The target was coenzyme PQQ synthesis protein D (PqqD) from Clostridium.

Target sequence: MVKIVSTDFPIRVVEKTDFFYLFNTKTFETISLDKISIRIFEKIKYKGVCTNDELNQYAKINNVSEKDVWALIDFLQINQFLSVSKGLNYD

Starting minibinder sequence: NSAKQVEYTFNQSERSRRLLREFARAQDAYERSTDAGERRRLQARMDRIDDELVDIADRALVRGEPGPGGKVRAFRFSDDDQ

A model of the two together, with the target as the first chain:
């Protein structure tokens, strides 16, 4: 099982008509997320820690594929908006 | 998986570029430093630069423009039911 951990540094969020800008105050980079993407990100951020099962549930709730949700997770991780832990094995 | 990520680049201001370089240098020096006085000065410098970069980002984002970093990466879900 993989744990998804949100960051503890501030993220600035600005809503636009069809998308959201998110500004990372650690990297000073901006990304853009659509409504579904920001909804999922905000749930992860609110919880602080999110498991595989919870991500699969978010995919179901938002009527999107689990594979696409994991693509979003990878995108957020690459841009340093969250961290992914595979700490089920002790390595 | 097709076309769910796009990257937009834009003209990064000289001030933003300078601030980002200065922040990176201060952060690197902070991480290497073992002197308490130096670390305090470096932290204060990083805090001041952070405030400027956040202000730049706030103003730009309110106007619908990208922040200080010079690019925006976008992610969208494919929407089967609109």
């Amino acid at each position: 099982m993989v744990k998804i951990v949100s960051t503890d540094f501030p993220i600035r969020v600005v809503e636009k008509t069809d998308f959201f800008y998110l500004f990372n105050t650690k990297t000073f980079e901006t990304i853009s997320l659509d409504k579904i993407s920001i909804r999922i990100f905000e749930k992860i951020k609110y919880k602080g820690v999110c498991t595989n099962d919870e991500l699969n549930q978010y995919a179901k709730i938002n009527n999107v594929s689990e594979k696409d949700v994991w693509a979003l997770i990878d995108f957020l991780q690459i841009n340093q908006f969250l961290s992914v832990s595979k700490g089920l094995n002790y390595d | 998986n097709s076309a769910k990520q796009v990257e937009y680049t834009f003209n990064q201001s000289e001030r933003s570029r300078r601030l980002l370089r200065e922040f990176a240098r201060a952060q690197d020096a902070y991480e290497r430093s073992t002197d308490a006085g130096e670390r305090r000065r470096l932290q204060a410098r990083m805090d001041r630069i952070d405030d400027e970069l956040v202000d730049i980002a706030d103003r730009a984002l309110v106007r619908g423009e990208p922040g200080p970093g010079g690019k925006v990466r976008a992610f969208r879900f494919s929407d089967d039911d609109q």

All structures and binding outcomes described here were predicted by computation, and none was measured in an experiment.

## Variant 1: L53M and R73L

In the starting binder, Leu53 in helix 2 rested against target Phe28, while Arg73 in strand 2 paired its backbone with target Ser32 and touched target Phe75. Swapping in L53M and R73L was predicted to weaken binding, so the starting design remained the current lead. No reliable bound structure emerged, and neither mutation could be singled out.

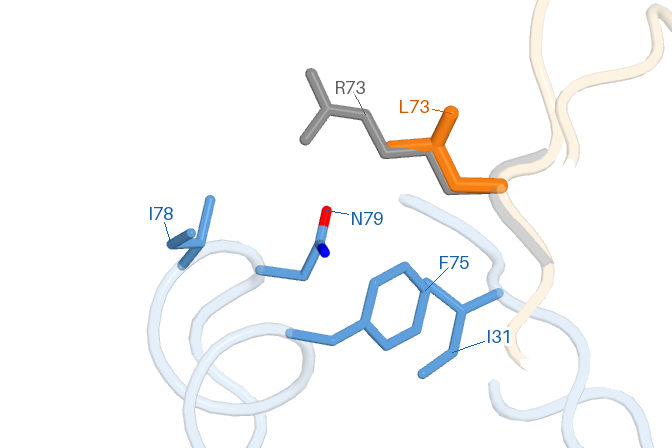
R73L near target Ile31, Phe75, Ile78 and Asn79, with the old side chain gray, the new one orange and target residues blue. Only one of the repeated predictions is pictured each time, with dashes for its possible hydrogen bonds; the discussion ignores those that don't recur across predictions.

## Variant 2: A57L and F77L

Binder Ala57 in helix 2 touched target Phe23, and Phe77 in strand 2 sat among target residues including Ile36, Ile40, Val64, Val69 and Leu72. Together, A57L and F77L severely compromised predicted affinity and were discarded. The complex could not be modelled with confidence; crowding at position 57 or poorer filling around position 77 might have contributed.

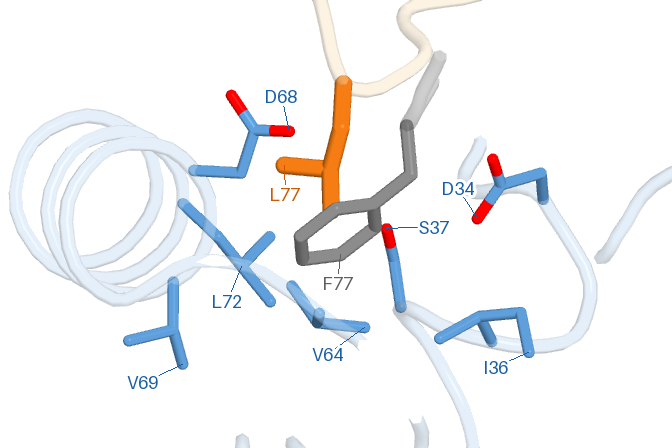
F77L among target Ile36, Val64, Val69 and Leu72.

## Variant 3: E65K and K71N

Binder Glu65, in a loop, grazed target Tyr21, and Lys71 in strand 2 brushed target Glu29 and Thr30. The variant combining E65K and K71N was dropped, with worse computed binding. Its placement on the target was uncertain, and the faint original contacts offered little explanation.

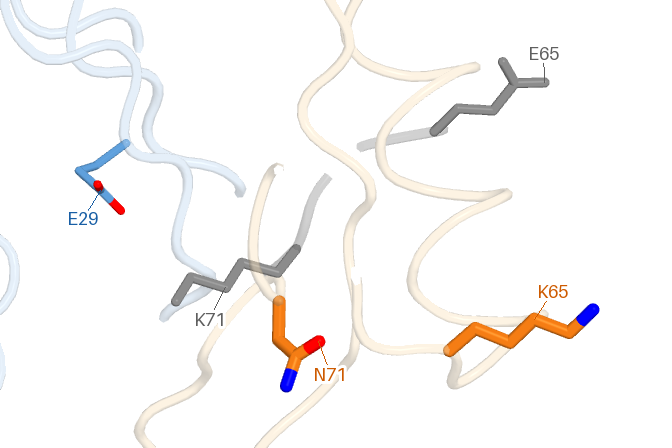
K71N and E65K, with target Glu29.

## Variant 4: D50T and S78T

Binder Asp50 in helix 2 lay against target Phe28, whereas the loop residue Ser78 had no persistent partner. Swapping in D50T and S78T gave a far stronger predicted binder, which became the current lead.

The binder shifted. Thr50 now met target Arg12 and Phe23, as did the binder's own Phe23, and binder Leu20 also reached target Phe23. Binder Pro68 and Val72 gave up contacts, and Thr78 remained unengaged. Replacing a carboxylate with a neutral, methyl-bearing side chain plausibly suited this aromatic surface, although neither mutation was tested alone.

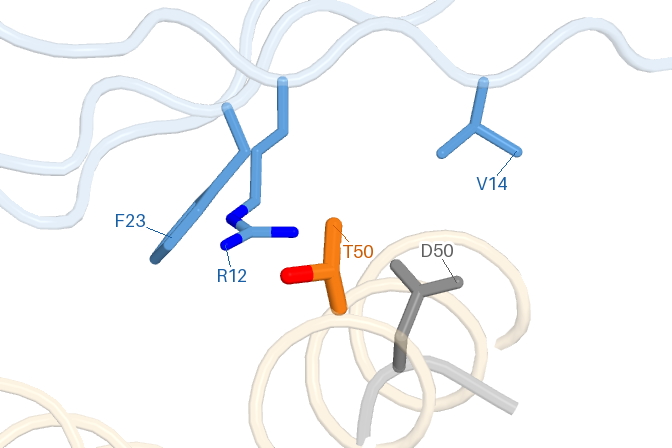
D50T near target Arg12, Val14 and Phe23, with the old binder laid onto the new pose.

## Variant 5: A74V

Binder Ala74 in strand 2 touched target Ser32. The A74V mutation left predicted affinity about the same and was not retained. Valine met the same serine, suggesting that the extra methyl groups were tolerated in this lead but added nothing useful.

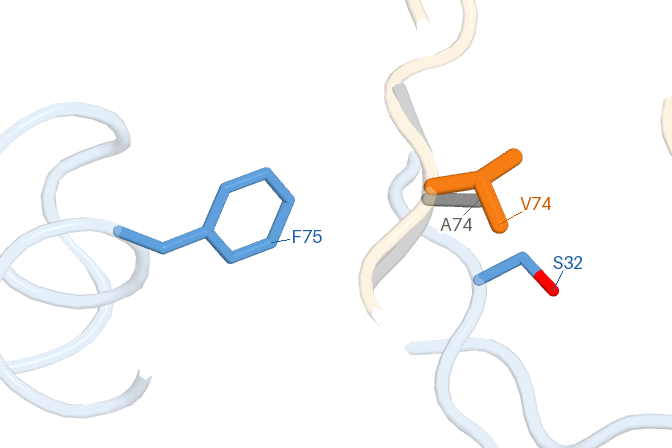
A74V beside target Ser32 and Phe75.

## Variant 6: R73K

R73K kept the positive charge of binder Arg73, the strand residue bonded to target Ser32 and resting on target Phe75. The variant brought no real gain or loss in computed binding, and the lead stood. Lysine preserved both interactions, probably because the hydrogen bonding used the backbone and either long side chain could reach the ring.

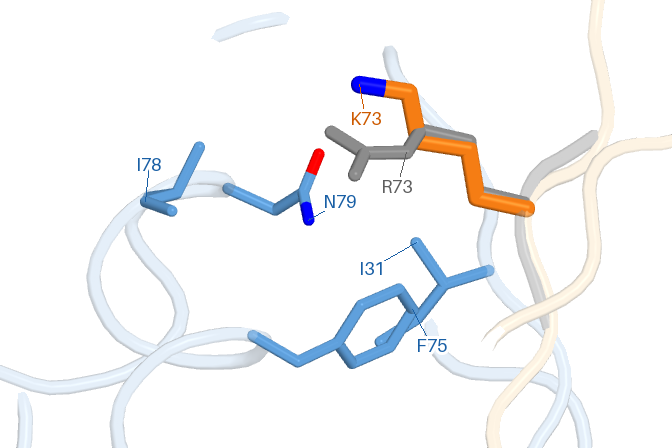
R73K near target Ile31, Phe75, Ile78 and Asn79.

## Variant 7: Q27I

Binder Gln27 in helix 1 formed a hydrogen bond to the backbone of target Thr25. Swapping in Q27I left a weaker predicted binder, so glutamine stayed. Isoleucine only skimmed the threonine, and its lack of a side-chain hydrogen-bond donor likely explained the decline.

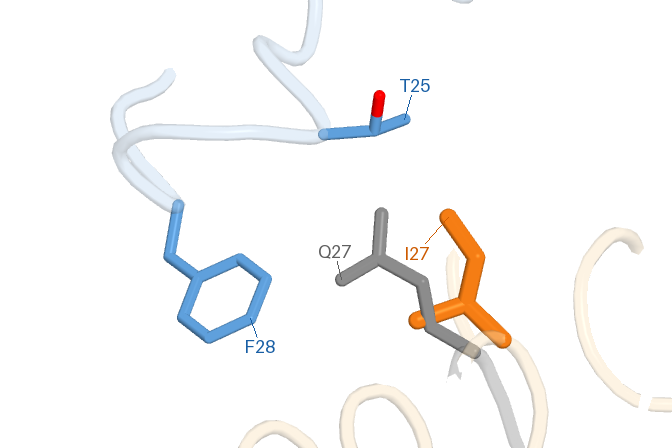
Q27I beside target Thr25 and Phe28.

## Variant 8: F23K

Binder Phe23 in helix 1 nestled against target Arg12, Phe23, Thr25 and Phe28. The F23K mutation sharply compromised predicted affinity and was rejected. Lysine retained only target Phe28, and the binder moved, losing the salt bridge from its Asp47 to target Arg12. A flexible, charged chain was probably a poor substitute for a broad ring in this aromatic cluster.

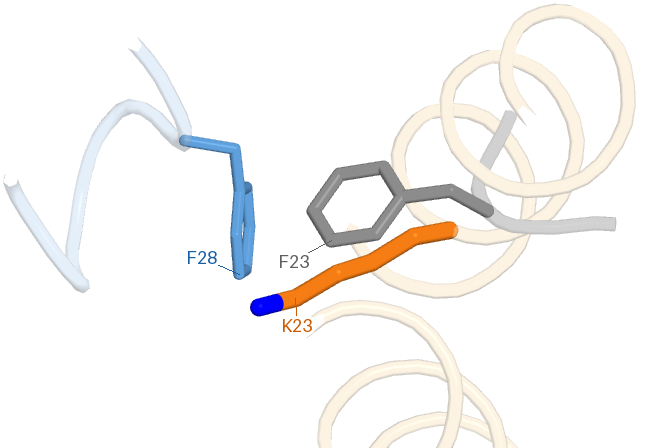
F23K near target Phe28, with the old binder superimposed on the new pose.

## Variant 9: V54I

V54I enlarged binder Val54, which contacted target Val14, Lys16 and Tyr21 from helix 2. The variant was dropped because it was predicted to bind worse. Isoleucine kept those partners, and binder Asp51 gained a salt bridge to target Arg12, but binder Phe23 and Ala57 parted from target Arg12 and Tyr21, respectively. The added bulk may have disturbed the neighboring fit.

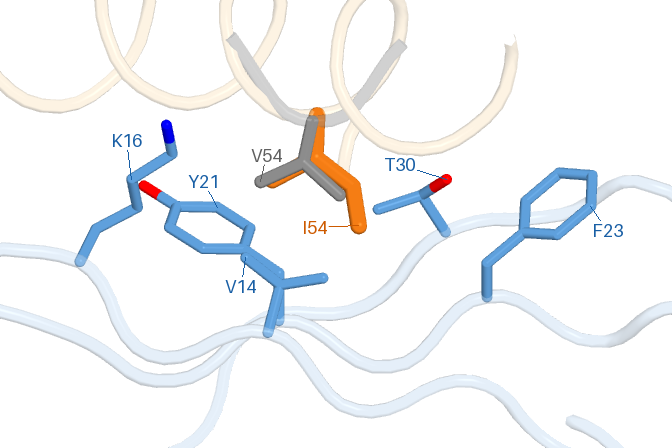
V54I among target Val14, Lys16, Tyr21, Phe23 and Thr30.

## Variant 10: K71T

Binder Lys71 in strand 2 made only glancing contact with target Thr30. Swapping in K71T gave a roughly equal predicted binder and did not change the lead. Threonine was just as loosely engaged, consistent with a peripheral position.

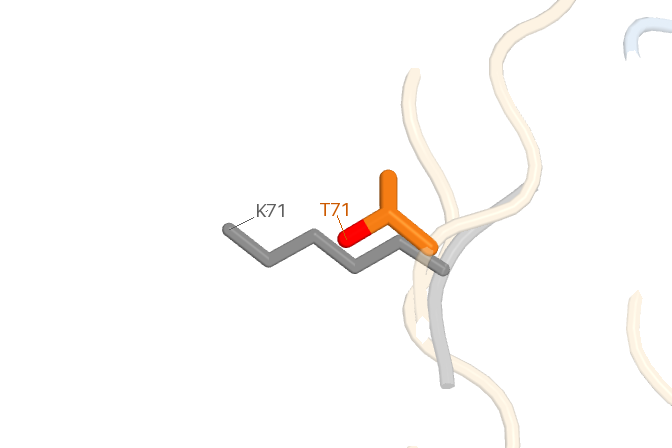
K71T, with no target residue close enough to be drawn.

## Variant 11: A57L

In the current lead, Ala57 in helix 2 sat against target Tyr21. The A57L mutation, now made alone, greatly reduced predicted affinity and was set aside. No dependable binding arrangement was found. Since leucine generally suits helices, lack of room seemed a likelier cause than loss of helical structure.

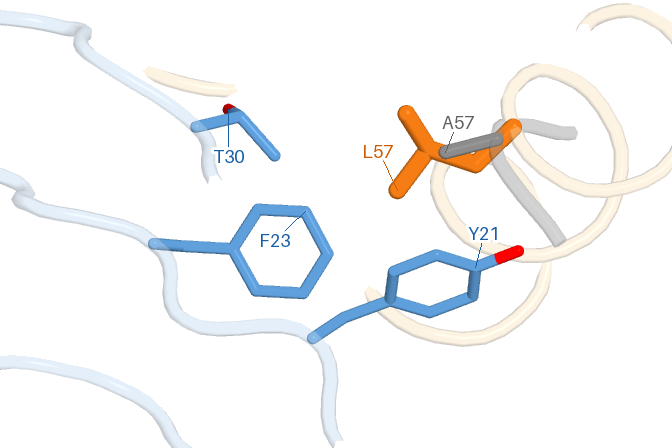
A57L near target Tyr21, Phe23 and Thr30.

## Variant 12: D58S

D58S shortened and neutralized binder Asp58 in helix 2, which touched target Lys16 and hydrogen-bonded to target Tyr21. The variant bound worse in the model and was dropped. Serine touched both residues but lacked the hydrogen bond, and binder Ala57 lost contact with the tyrosine. Removing a negative charge beside the lysine probably also mattered.

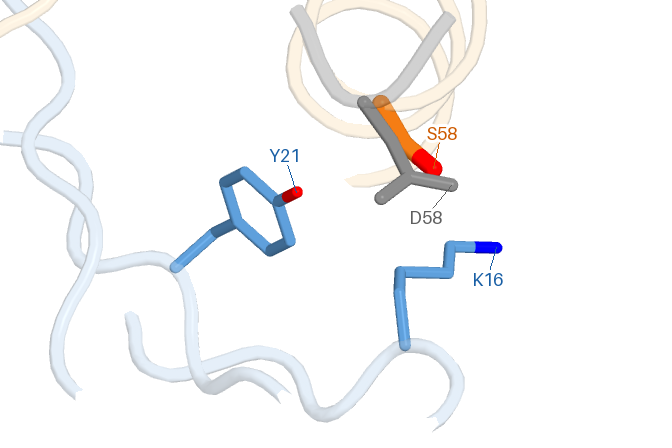
D58S beside target Lys16 and Tyr21.

## Variant 13: F23E

F23E put an acid in place of the binder ring that spanned target Arg12, Phe23, Thr25 and Phe28. The swap was predicted to weaken binding, so phenylalanine stayed. Glutamate contacted only target Phe28, and the binder shifted, again breaking the salt bridge between its Asp47 and target Arg12. With both charges disfavored, this site appeared to need nonpolar packing.

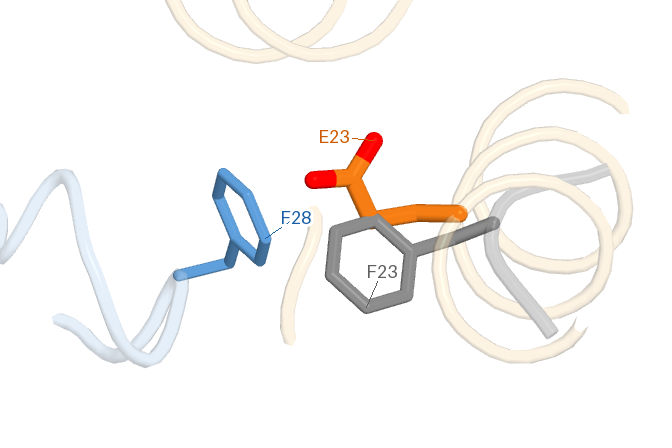
F23E near target Phe28, with the old binder laid onto the new pose.

## Variant 14: V72I and R73Y

In binder strand 2, Val72 lightly touched target Thr30 and Ser32, while Arg73 engaged target Ser32 and Phe75. The V72I and R73Y mutations spared predicted affinity without improving it, and neither was kept. Isoleucine grazed target Thr30, and tyrosine preserved the backbone pairing and ring contact, although binder Phe23 lost target Arg12. The strand pairing seemed to accommodate quite different side chains.

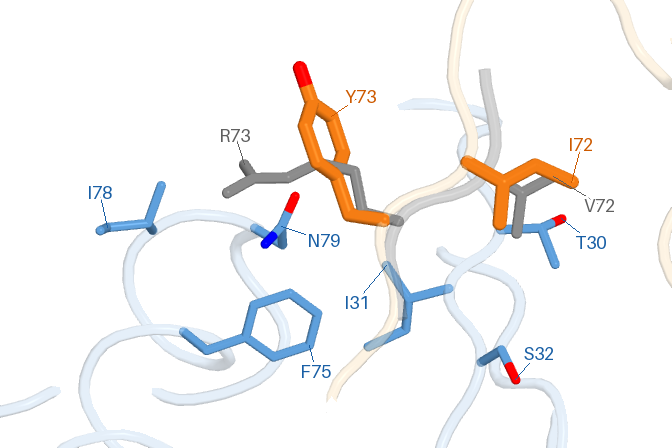
R73Y and V72I near target Thr30, Ile31, Ser32 and Phe75.

## Variant 15: L61V

L61V trimmed binder Leu61 in helix 2, which now made only marginal contact with target Tyr21 and Ser32. The variant was a keeper, with better predicted binding, and became the current lead. Valine settled against target Phe19 and Tyr21, and binder Val72 regained target Ile31. The shorter side chain may have let helix and strand seat more closely.

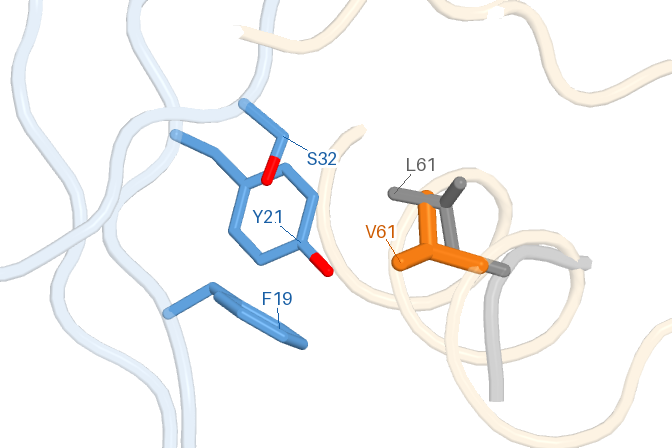
L61V beside target Phe19, Tyr21 and Ser32.

## Variant 16: Q27P

Binder Gln27 still hydrogen-bonded to the backbone of target Thr25. Swapping in Q27P left a far weaker predicted binder, which was discarded. Proline made no lasting contact, and despite new interactions elsewhere, binder Phe23 separated from target Phe23 and Phe28. Besides removing the hydrogen bond, proline may have distorted helix 1, which would explain a larger penalty than with isoleucine.

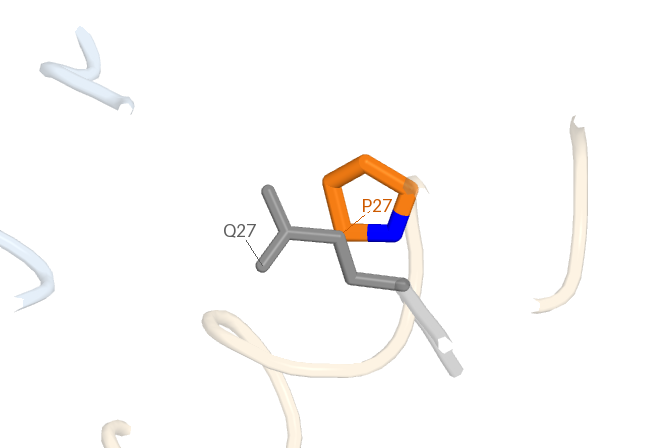
Q27P, with the old binder laid onto the new pose and no target residue near enough to be drawn.

## Variant 17: D58E

D58E lengthened binder Asp58, the acid beside target Lys16 and Tyr21, while preserving its charge. The mutation boosted predicted affinity and joined the current lead. Glutamate touched both residues without the hydrogen bond to the tyrosine, and binder Gln27 gained a further hydrogen bond to target Thr25. Taken with D58S, this suggested that charge and reach mattered more than bonding to the tyrosine.

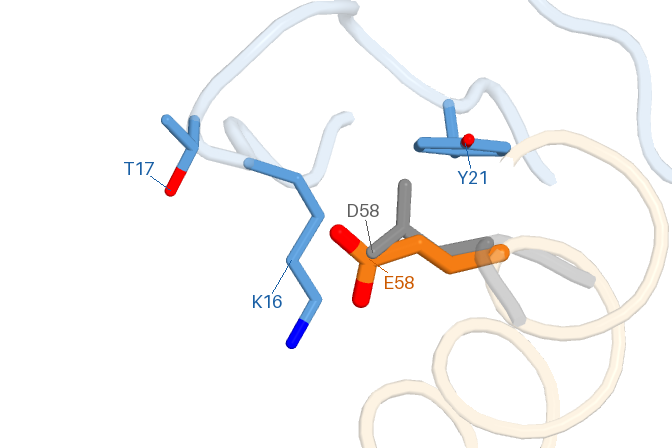
D58E near target Lys16, Thr17 and Tyr21.

## Variant 18: A74V

A74V again replaced the binder alanine touching target Ser32, now in a lead carrying L61V and D58E. The variant was dropped, with far worse computed binding. Valine kept the serine contact and binder Arg76 gained target Asp34, but binder Val61 lost target Tyr21 and binder Gln27 lost its added hydrogen bond. The revised interface may have had less room for a mutation that had earlier been neutral.

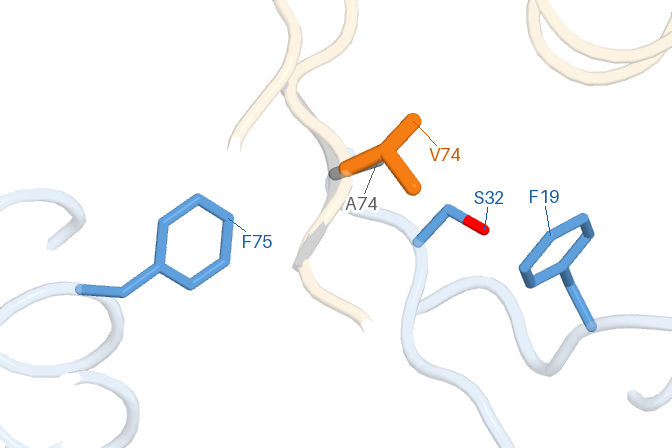
A74V near target Phe19, Ser32 and Phe75.

## Variant 19: E58L

Binder Glu58 lay against target Lys16 and Tyr21. Swapping in E58L was predicted to weaken binding greatly, so glutamate remained. Leucine found no steady partner, and binder Phe23, Ala24 and Gln27 all lost interactions. As with serine, the result suggested that a neutral side chain could not replace an acid near the lysine.

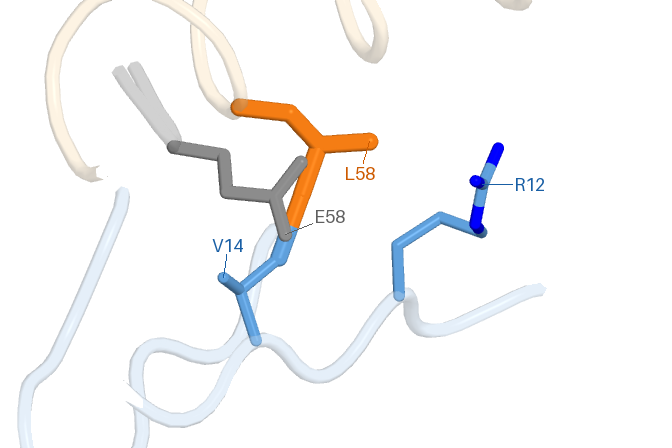
E58L with target Arg12 and Val14, the old binder superimposed on the new pose.

## The final design and what the target favored

The best design carried D50T, S78T, L61V and D58E. Its interface was modelled with confidence, and it was predicted to bind far better than the starting design.

Final sequence: NSAKQVEYTFNQSERSRRLLREFARAQDAYERSTDAGERRRLQARMDRITDELVDIAERAVVRGEPGPGGKVRAFRFTDDDQ

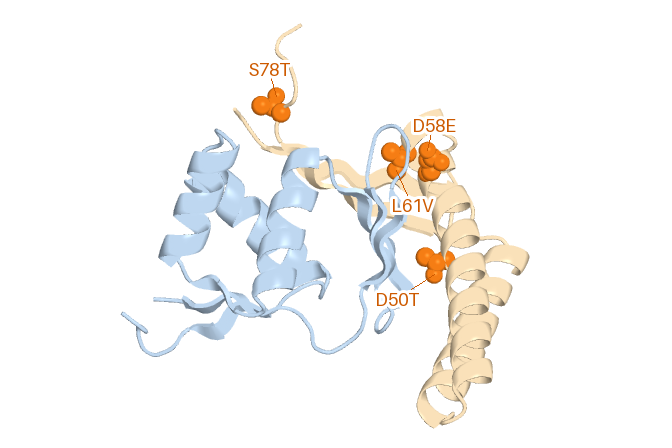
The final complex, with the target pale blue, the binder pale orange and side chains that differ from the start as orange spheres.

The predictions favored a binder that combined strand pairing with close helical packing. In strand 2, binder Arg73 and Phe75 bonded through their backbones to target Ser32, while binder Phe75 and Phe77 covered largely hydrophobic parts of the target's helices. Neither ring was mutated alone, so the case for them rested mainly on contacts. Position 71 tolerated threonine, and position 73 accepted lysine or, alongside V72I, tyrosine.

On the binder's helices, the predictions favored an aromatic ring at 23, a hydrogen-bonding glutamine at 27 and an acid, preferably glutamate, at 58 beside target Lys16. Compact side chains lined the rest: threonine at 50, introduced together with S78T, valine at 54 and 61, and alanine at 57. Binder Asp47 and Asp55 added salt bridges to target Arg12 and Lys16. The predictions argued against charge at 23, isoleucine or proline at 27, neutral residues at 58, and extra bulk at 54, 57 or, once Val61 and Glu58 were present, 74.